This site posed the problem of gripping a largely polar surface while also covering the greasy patches within it. On the target, a SprT-like domain-containing protein from Kurthia, helices and loops presented amide side chains, exposed backbone and charges of both signs alongside tyrosines and leucines. A binder that displaces water from such polar groups generally has to offer them hydrogen bonds in return.

The target sequence was: MKKWWSYLIVALIVMNERHFAKRFLRKHYNVDLTVPIYVSTKILREGSLGIFVMKNAYEPSYIAIDASLASSKNRQLFRRVLIHELIHYALFVQQLPFQDDSPLFHKEVIKHGSLLSGQVMIENGHFSLLDEAI

The starting design was an antibody Fv: VH: EVKLLESGGGLVQPGGSLKLSCAASGFTFSSYNMNWVRQAPGKGLEWIGEILLDGSYTNYTPSLKDKFIISRDNAKNTLYLQMIKVRSEDTALYYCVRKDTNLLLLDSWGQGTLVTVSA VL: QAVVTQESALTTSPGETVTLTCRSSTGAVTYQNYANWVQEKPDHLFTGLIGGNFKRAPGVPARFSGSLIGDKAALTITGAQTEDEAIYFCALRYNGHSVFGGGTKLTVL

Co-folded model of the target and the binder:
Amino acid sequence: MKKWWSYLIVALIVMNERHFAKRFLRKHYNVDLTVPIYVSTKILREGSLGIFVMKNAYEPSYIAIDASLASSKNRQLFRRVLIHELIHYALFVQQLPFQDDSPLFHKEVIKHGSLLSGQVMIENGHFSLLDEAI
Amino acid sequence: EVKLLESGGGLVQPGGSLKLSCAASGFTFSSYNMNWVRQAPGKGLEWIGEILLDGSYTNYTPSLKDKFIISRDNAKNTLYLQMIKVRSEDTALYYCVRKDTNLLLLDSWGQGTLVTVSA
Amino acid sequence: QAVVTQESALTTSPGETVTLTCRSSTGAVTYQNYANWVQEKPDHLFTGLIGGNFKRAPGVPARFSGSLIGDKAALTITGAQTEDEAIYFCALRYNGHSVFGGGTKLTVL
Repeated sequence: MKKWWSYLIVALIVMNERHFAKRFLRKHYNVDLTVPIYVSTKILREGSLGIFVMKNAYEPSYIAIDASLASSKNRQLFRRVLIHELIHYALFVQQLPFQDDSPLFHKEVIKHGSLLSGQVMIENGHFSLLDEAI
Repeated sequence: EVKLLESGGGLVQPGGSLKLSCAASGFTFSSYNMNWVRQAPGKGLEWIGEILLDGSYTNYTPSLKDKFIISRDNAKNTLYLQMIKVRSEDTALYYCVRKDTNLLLLDSWGQGTLVTVSA
Repeated sequence: QAVVTQESALTTSPGETVTLTCRSSTGAVTYQNYANWVQEKPDHLFTGLIGGNFKRAPGVPARFSGSLIGDKAALTITGAQTEDEAIYFCALRYNGHSVFGGGTKLTVL
């Protein structure tokens, strides 16, 4: 009955987050966003809430966020996960240390109020934040 | 027009220290990564290092890592190069250089300030 | 430490096509090396022309182009002009730092 409204809401969330991503990258890194941002149902089952994918050692491919975050209830978490992936993207395209274990990446994540890997716990379909990454 | 004006060069004795400045105008300074490059007399260019647009990260040519400190003051539109325990081989013109992160290009250069290290 | 090598000097004539090259001591120049081409005119007037191997800066004449040819980065001037007489430096990026070549003096007669 209102299933297509749910698809429209998800599409509006992703469109708004794409606009945010462009502003964020230009403001904080002076970098253009040249890749799509997707929502996918496969990200969480592989142990992640978001990913940044490279085509090769020098070309970015896409960013994807788990579909479970594309809702009104989870929009703040969606944004924080997206910022994490945007930092990977920005450092990668500048040929700076961009991996999860790099000190620069950790510093940038903290600077922008994002999440480190392992800071989110999932129980009974609810997301909660941990004080420290597991 | 993009303008980069280096200053603070001059005569310094070996073992001394010197702090160079670069005044930036004609663009939003806080939106650009910045670099220092030098050119010794009769020699080519040598990249010294870079600093991110917010000053949070610096990176240097490995052999020069302990000789220089790059910093910036975005409120004053100024880039700095601190030279530590200078030697005669540090005699050079020192250039302030802007980097375009989308072009990956050292696009705008100052005219340089001369540092002479002499006993 | 990587060494970047350029021709020391080249001579061309107005209207001719000339290609300057940039060689890496570590092997073939790749997309990861993000070649820069920088023009120096008298006295110490530097302008960035090409970044990311291929990307011409706004305001740089279309006769300047960047490419990868064989194992080298290349700057091609198609239809050289007398005002193109200058020294041309390339710089290659190596895992977080840049190395300049020795520069090529281009004479246009």

Residues are numbered sequentially along each chain, not by an antibody convention. All structures and binding effects described here, however plausible, were computed and not measured.

In the starting model, VH S31, L53, T101 and N102 lay along the target stretch from H28 to D32. VH N33 and T101 met target Q94, VH L52 and Y57 covered target L96 and L104 respectively, and VH D54 and S56 engaged target K111. From the other chain, VL Y31, Q32 and Y34 rested against the target loops bearing A57, Y58 and Q95.

The first round made the replacement VH T101Q in CDR-H3, and this variant was predicted to be a stronger binder than the starting design. The threonine had hydrogen-bonded to the backbone of target N30 and leaned on target Q94. Glutamine kept the Q94 contact and bonded to the backbone of target Y29 instead. Nearby, VH S31 settled against target N30 and VL Y34 against target Y58, although VH N102 lost its bond to the side chain of target D32. The longer amide probably suited the distance across this part of the site. T101Q was carried forward.

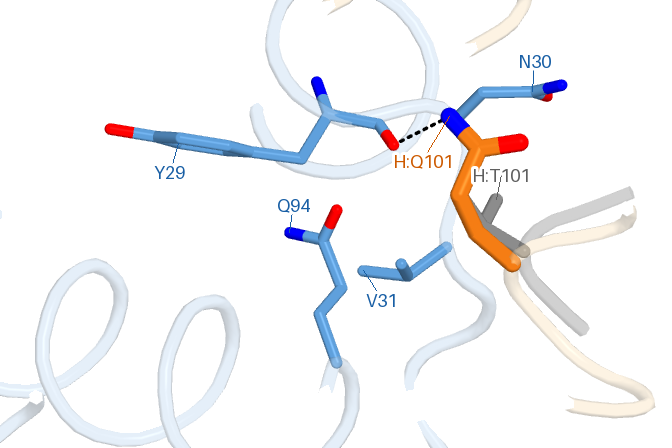
VH T101Q is shown with target Y29, N30, V31 and Q94, with the old side chain in gray, the new one in orange and the target residues in blue. The close-ups each come from a single predicted structure, whose polar contacts are dashed; the discussion ignores those that don't recur across predictions.

Following VH Y32F in CDR-H1, the target was predicted to be bound about as well as by the best design so far. Tyrosine had only grazed target N30, and phenylalanine did the same. The two differ by a hydroxyl, which apparently contributed little at this edge of the interface. The tyrosine was retained.

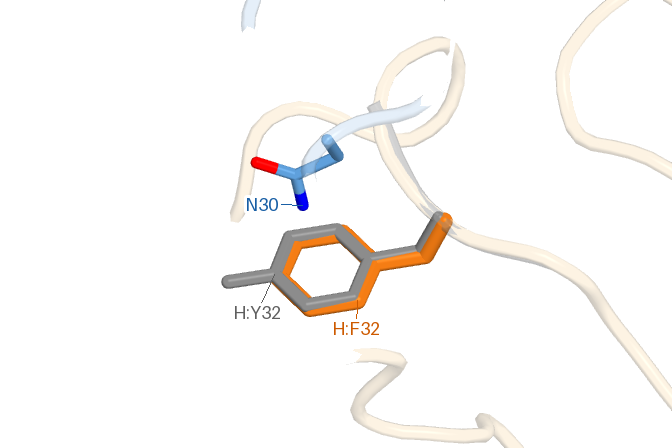
VH Y32F is shown beside target N30.

When VH Q101S was made, modelled recognition of the target deteriorated. Serine still touched target Q94, but the bond to the backbone of target Y29 disappeared, as did the packing of VH S31 on target N30. A new hydrogen bond from VL Y34 to target Q95 did not compensate. Both short hydroxyl residues had now fared worse than glutamine, which suggested that this position needed reach as well as polarity. Q101 stayed.

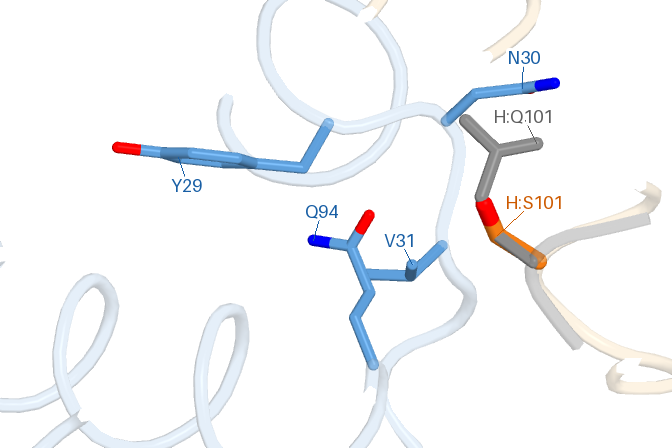
VH Q101S is shown among target Y29, N30, V31 and Q94.

The VL Y31R variant, altered in CDR-L1, was essentially no different from the best design so far in predicted binding. Arginine lay against target Y58 just as the tyrosine had. Its long chain and flat guanidinium group can both cover an aromatic ring, so one adequate partner may simply have been exchanged for another. The replacement was not adopted.

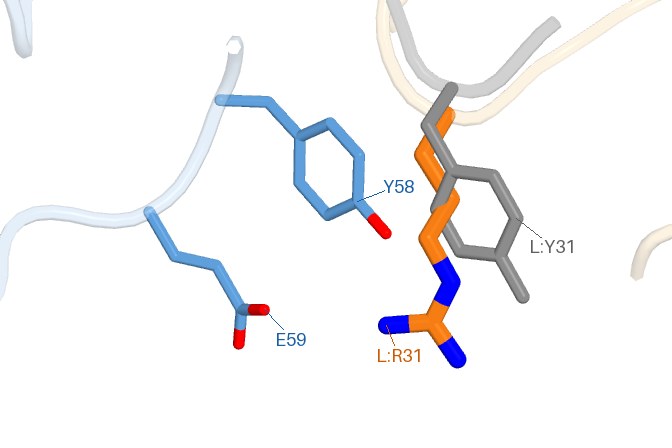
VL Y31R is shown with target Y58 and E59.

Following VH L104W in CDR-H3, the target was expected to be bound worse than by the best design so far. Leucine had fitted against target Q94 and Q95, whereas tryptophan made only glancing contact with these and with target V93. VL Y34 gained a hydrogen bond to target Q95, again without a net benefit. The rigid indole seemed unable to sit where the compact, branched leucine had, so leucine was kept.

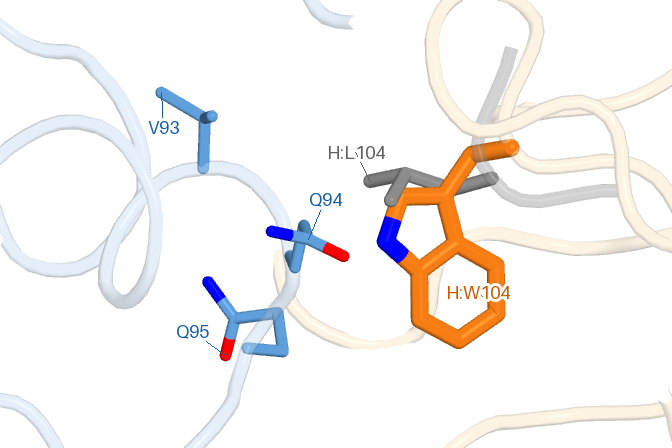
VH L104W is shown with target V93, Q94 and Q95.

With VL Y34S in CDR-L1, computed recognition of the target improved. The tyrosine ring had rested against target Y58 and Q95. Serine gave up that packing and hydrogen-bonded to Q95, while VL Q32 formed a backbone hydrogen bond with the same target residue and VL R93 bonded to its backbone. Since a bond from VL position 34 to Q95 had also appeared in weaker variants, the likelier explanation was that removing the ring let the surrounding VL residues close around this glutamine. Y34S joined T101Q in the best design so far.

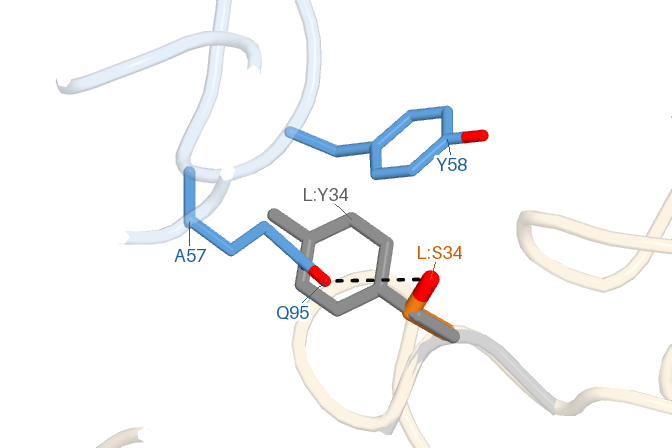
VL Y34S is shown with target A57, Y58 and Q95.

The VL Y31K variant was predicted to bind about as well as the best design so far. Lysine preserved the contact with target Y58, presumably through its methylene chain. Tyrosine, arginine and lysine had all served here, so the position appeared to accept different long side chains, with no evident reward for positive charge. Y31 remained in place.

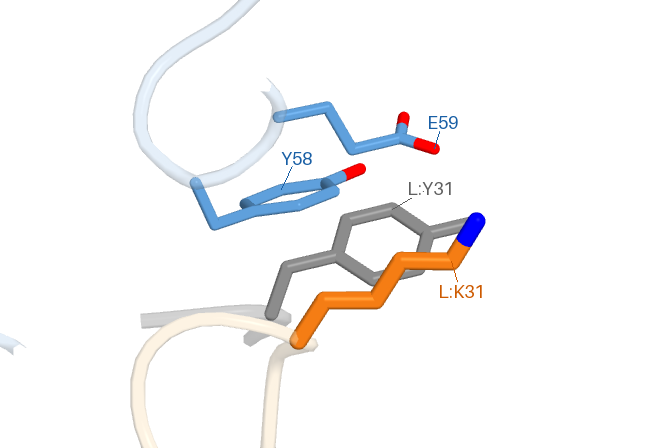
VL Y31K is shown with target Y58 and E59.

Following VH L104F, the target was predicted to be bound far worse than by the best design so far. Phenylalanine met target V93 in place of Q94 and Q95, and VL R93 lost its bond to the backbone of target Q95. Both aromatic replacements had thus loosened the contacts that leucine made with the two glutamines. Shape evidently mattered more here than hydrophobic area, and the leucine stayed.

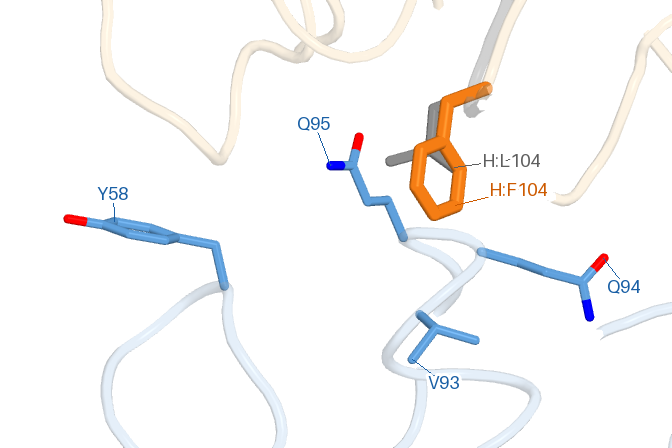
VH L104F is shown with target Y58, V93, Q94 and Q95.

When VL R93N was made in CDR-L3, predicted recognition deteriorated. Arginine had both bonded to the backbone of target Q95 and lain against that residue, and asparagine kept only the bond. VL Y31 and G96 gained backbone hydrogen bonds with Q95, but VL Q32 lost its own, and packing was lost between VH L52 and target L96 and between VH N102 and target D32. The length of arginine may have supplied a fit that new hydrogen bonds could not replace. R93 was retained.

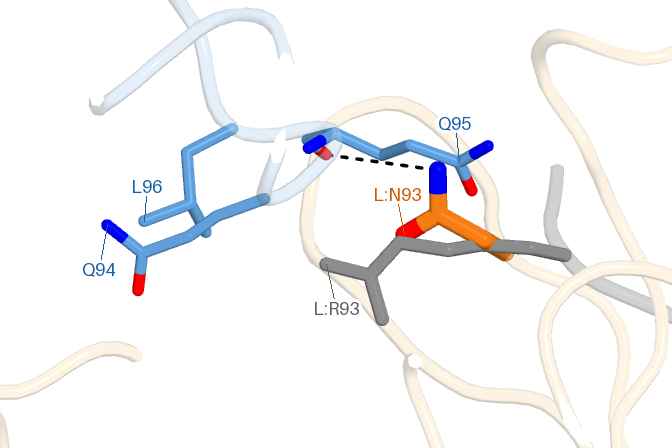
VL R93N is shown with target Q94, Q95 and L96.

The VH N33S variant, changed in CDR-H1, came out as a weaker predicted binder than the best design so far. Asparagine had hydrogen-bonded to target Q94, which serine scarcely reached. VL R93 also lost its bond to the backbone of target Q95, while VL Y31 gained a backbone bond to that residue. An amide can both donate to and accept from a glutamine, and the shorter serine was probably too distant to take over. N33 was kept.

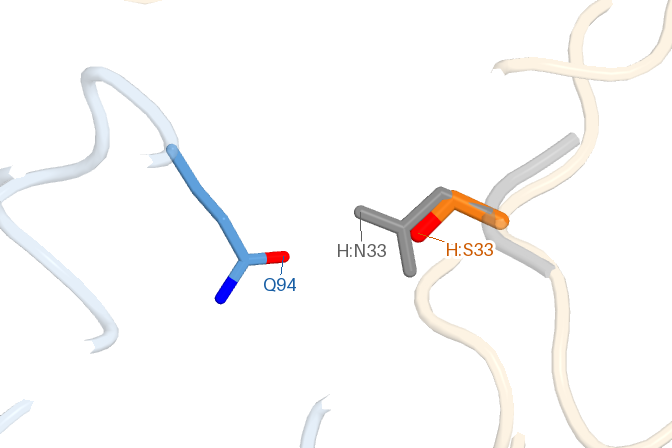
VH N33S is shown beside target Q94.

Following VH Y32D, the target was expected to be bound worse than by the best design so far. Aspartate turned a marginal contact with target N30 into a hydrogen bond, so the contacts did not explain the decline. Given that phenylalanine had been tolerated, the ring may have supported the binder's own loop, or the carboxylate may have been costly to strip of water. The replacement was dropped.

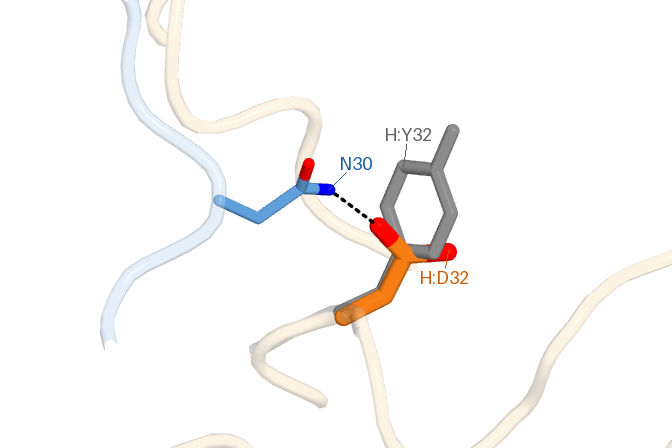
VH Y32D is shown beside target N30.

With VH Y57N in CDR-H2, modelled recognition deteriorated sharply. Asparagine still touched target L104, but a small polar amide is a poor substitute for an aromatic face against a leucine. Across the interface, VL Q32 lost its backbone bond to target Q95, and VL R93 lost both its bond and its packing there. The tyrosine may therefore have helped to set the angle of the whole Fv, and it was retained.

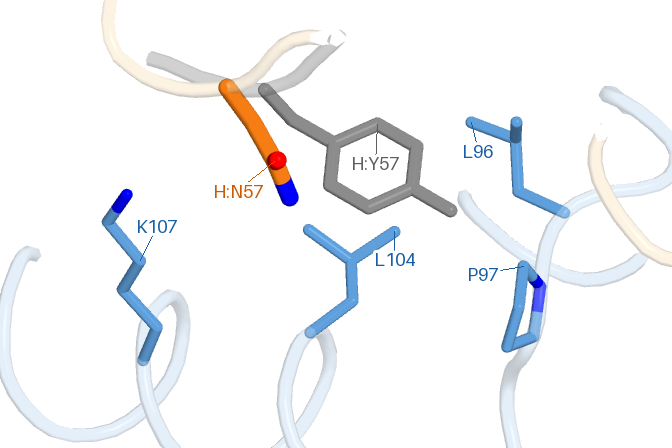
VH Y57N is shown with target L96, P97, L104 and K107.

The VL S34R variant was predicted to be a far weaker binder than the best design so far. Arginine bonded to the backbone of target Y58 and pressed against target Q95, replacing serine's hydrogen bond to that glutamine. VH L104 came away from target Q94, and VL R93 lost its bond to the Q95 backbone. As with the original tyrosine, a large side chain here seemed to hinder its neighbours. Serine stayed.

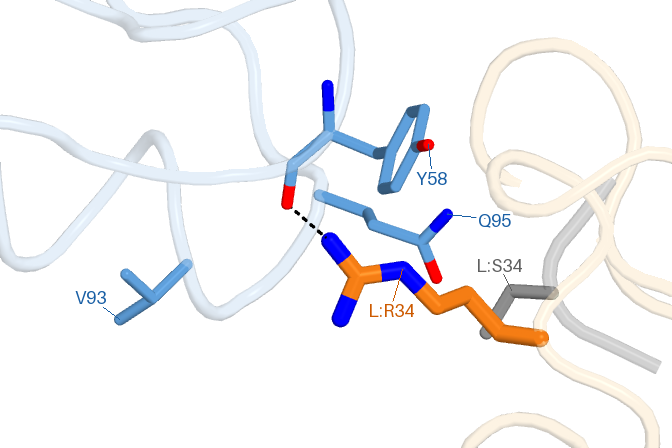
VL S34R is shown with target Y58, V93 and Q95.

Following VH D54E in CDR-H2, computed binding was worse than for the best design so far. Aspartate had formed a salt bridge with target K111 while lying close to the like charge of target E108. Glutamate kept the bridge, added packing against K111 and avoided that close approach, and VH L52 gained contact with target L104. These apparently favorable changes did not account for the result, though the extra flexibility of glutamate may have carried a cost. D54 was kept.

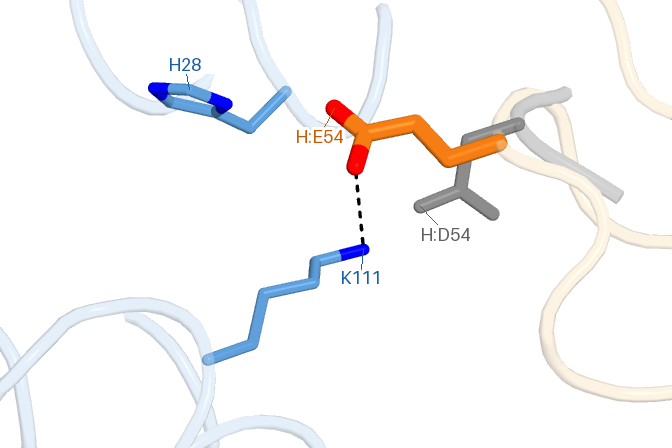
VH D54E is shown with target H28 and K111.

When VH Y57R was made, predicted recognition fell steeply. Tyrosine had covered target L104, but the arginine variant could not be placed on the target with confidence, so its contacts could not be interpreted. Together with the asparagine result, this suggested that the hydrophobic patch was poorly served by strongly polar side chains, whether short or long. The replacement was not adopted.

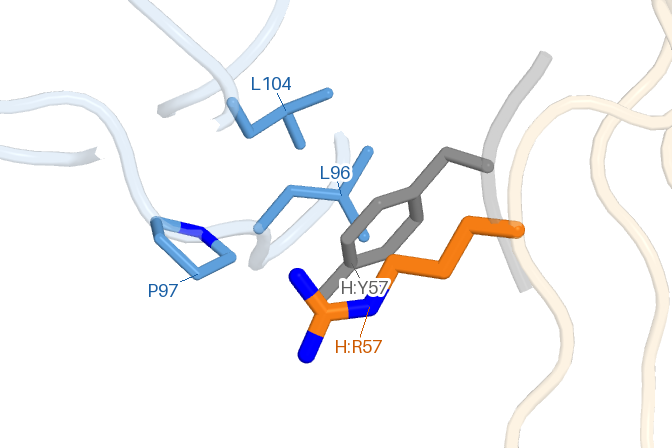
VH Y57R is shown with target L96, P97 and L104.

The best design overall carried VH T101Q/VL Y34S. It was predicted to bind far better than the starting design, although its modelled interface was only moderately confident.

Its sequence was: VH: EVKLLESGGGLVQPGGSLKLSCAASGFTFSSYNMNWVRQAPGKGLEWIGEILLDGSYTNYTPSLKDKFIISRDNAKNTLYLQMIKVRSEDTALYYCVRKDQNLLLLDSWGQGTLVTVSA VL: QAVVTQESALTTSPGETVTLTCRSSTGAVTYQNSANWVQEKPDHLFTGLIGGNFKRAPGVPARFSGSLIGDKAALTITGAQTEDEAIYFCALRYNGHSVFGGGTKLTVL

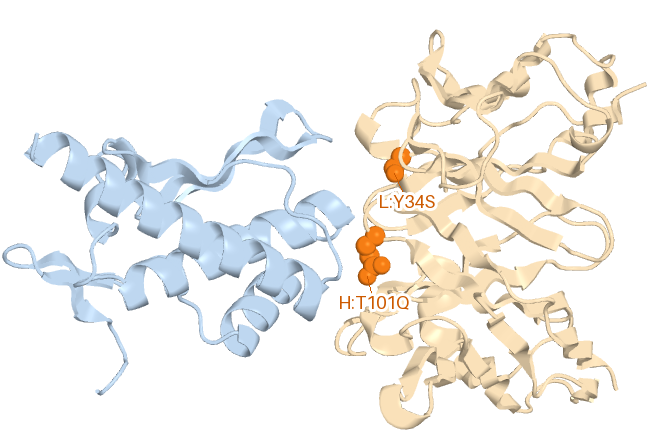
The whole final complex is shown with the target in pale blue, the binder in pale orange and the side chains that differ from the start as orange spheres.

Taken together, the predictions favored a binder fitted closely around target Q94 and Q95. On the Q94 side, this meant an amide at VH 33 and a glutamine at VH 101 long enough to reach the backbone of target Y29. A leucine at VH 104 lay against both target glutamines. Around Q95, it meant a small hydroxyl side chain at VL 34 and a long arginine at VL 93, supported by a backbone bond from VL Q32. Further out, the models preferred tyrosine at VH 57 against target L104, and aspartate over glutamate at VH 54 against target K111. VL 31 accepted tyrosine, arginine or lysine, and VH 32 accepted tyrosine or phenylalanine.

The predictions disfavored aromatic rings at VH 104, bulk at VL 34, shorter side chains at VH 33, VH 101 and VL 93, aspartate at VH 32, and asparagine or arginine at VH 57. A new hydrogen bond was not enough by itself to improve predicted binding, and it was a poor trade wherever the fit around target Q94 and Q95 was disturbed.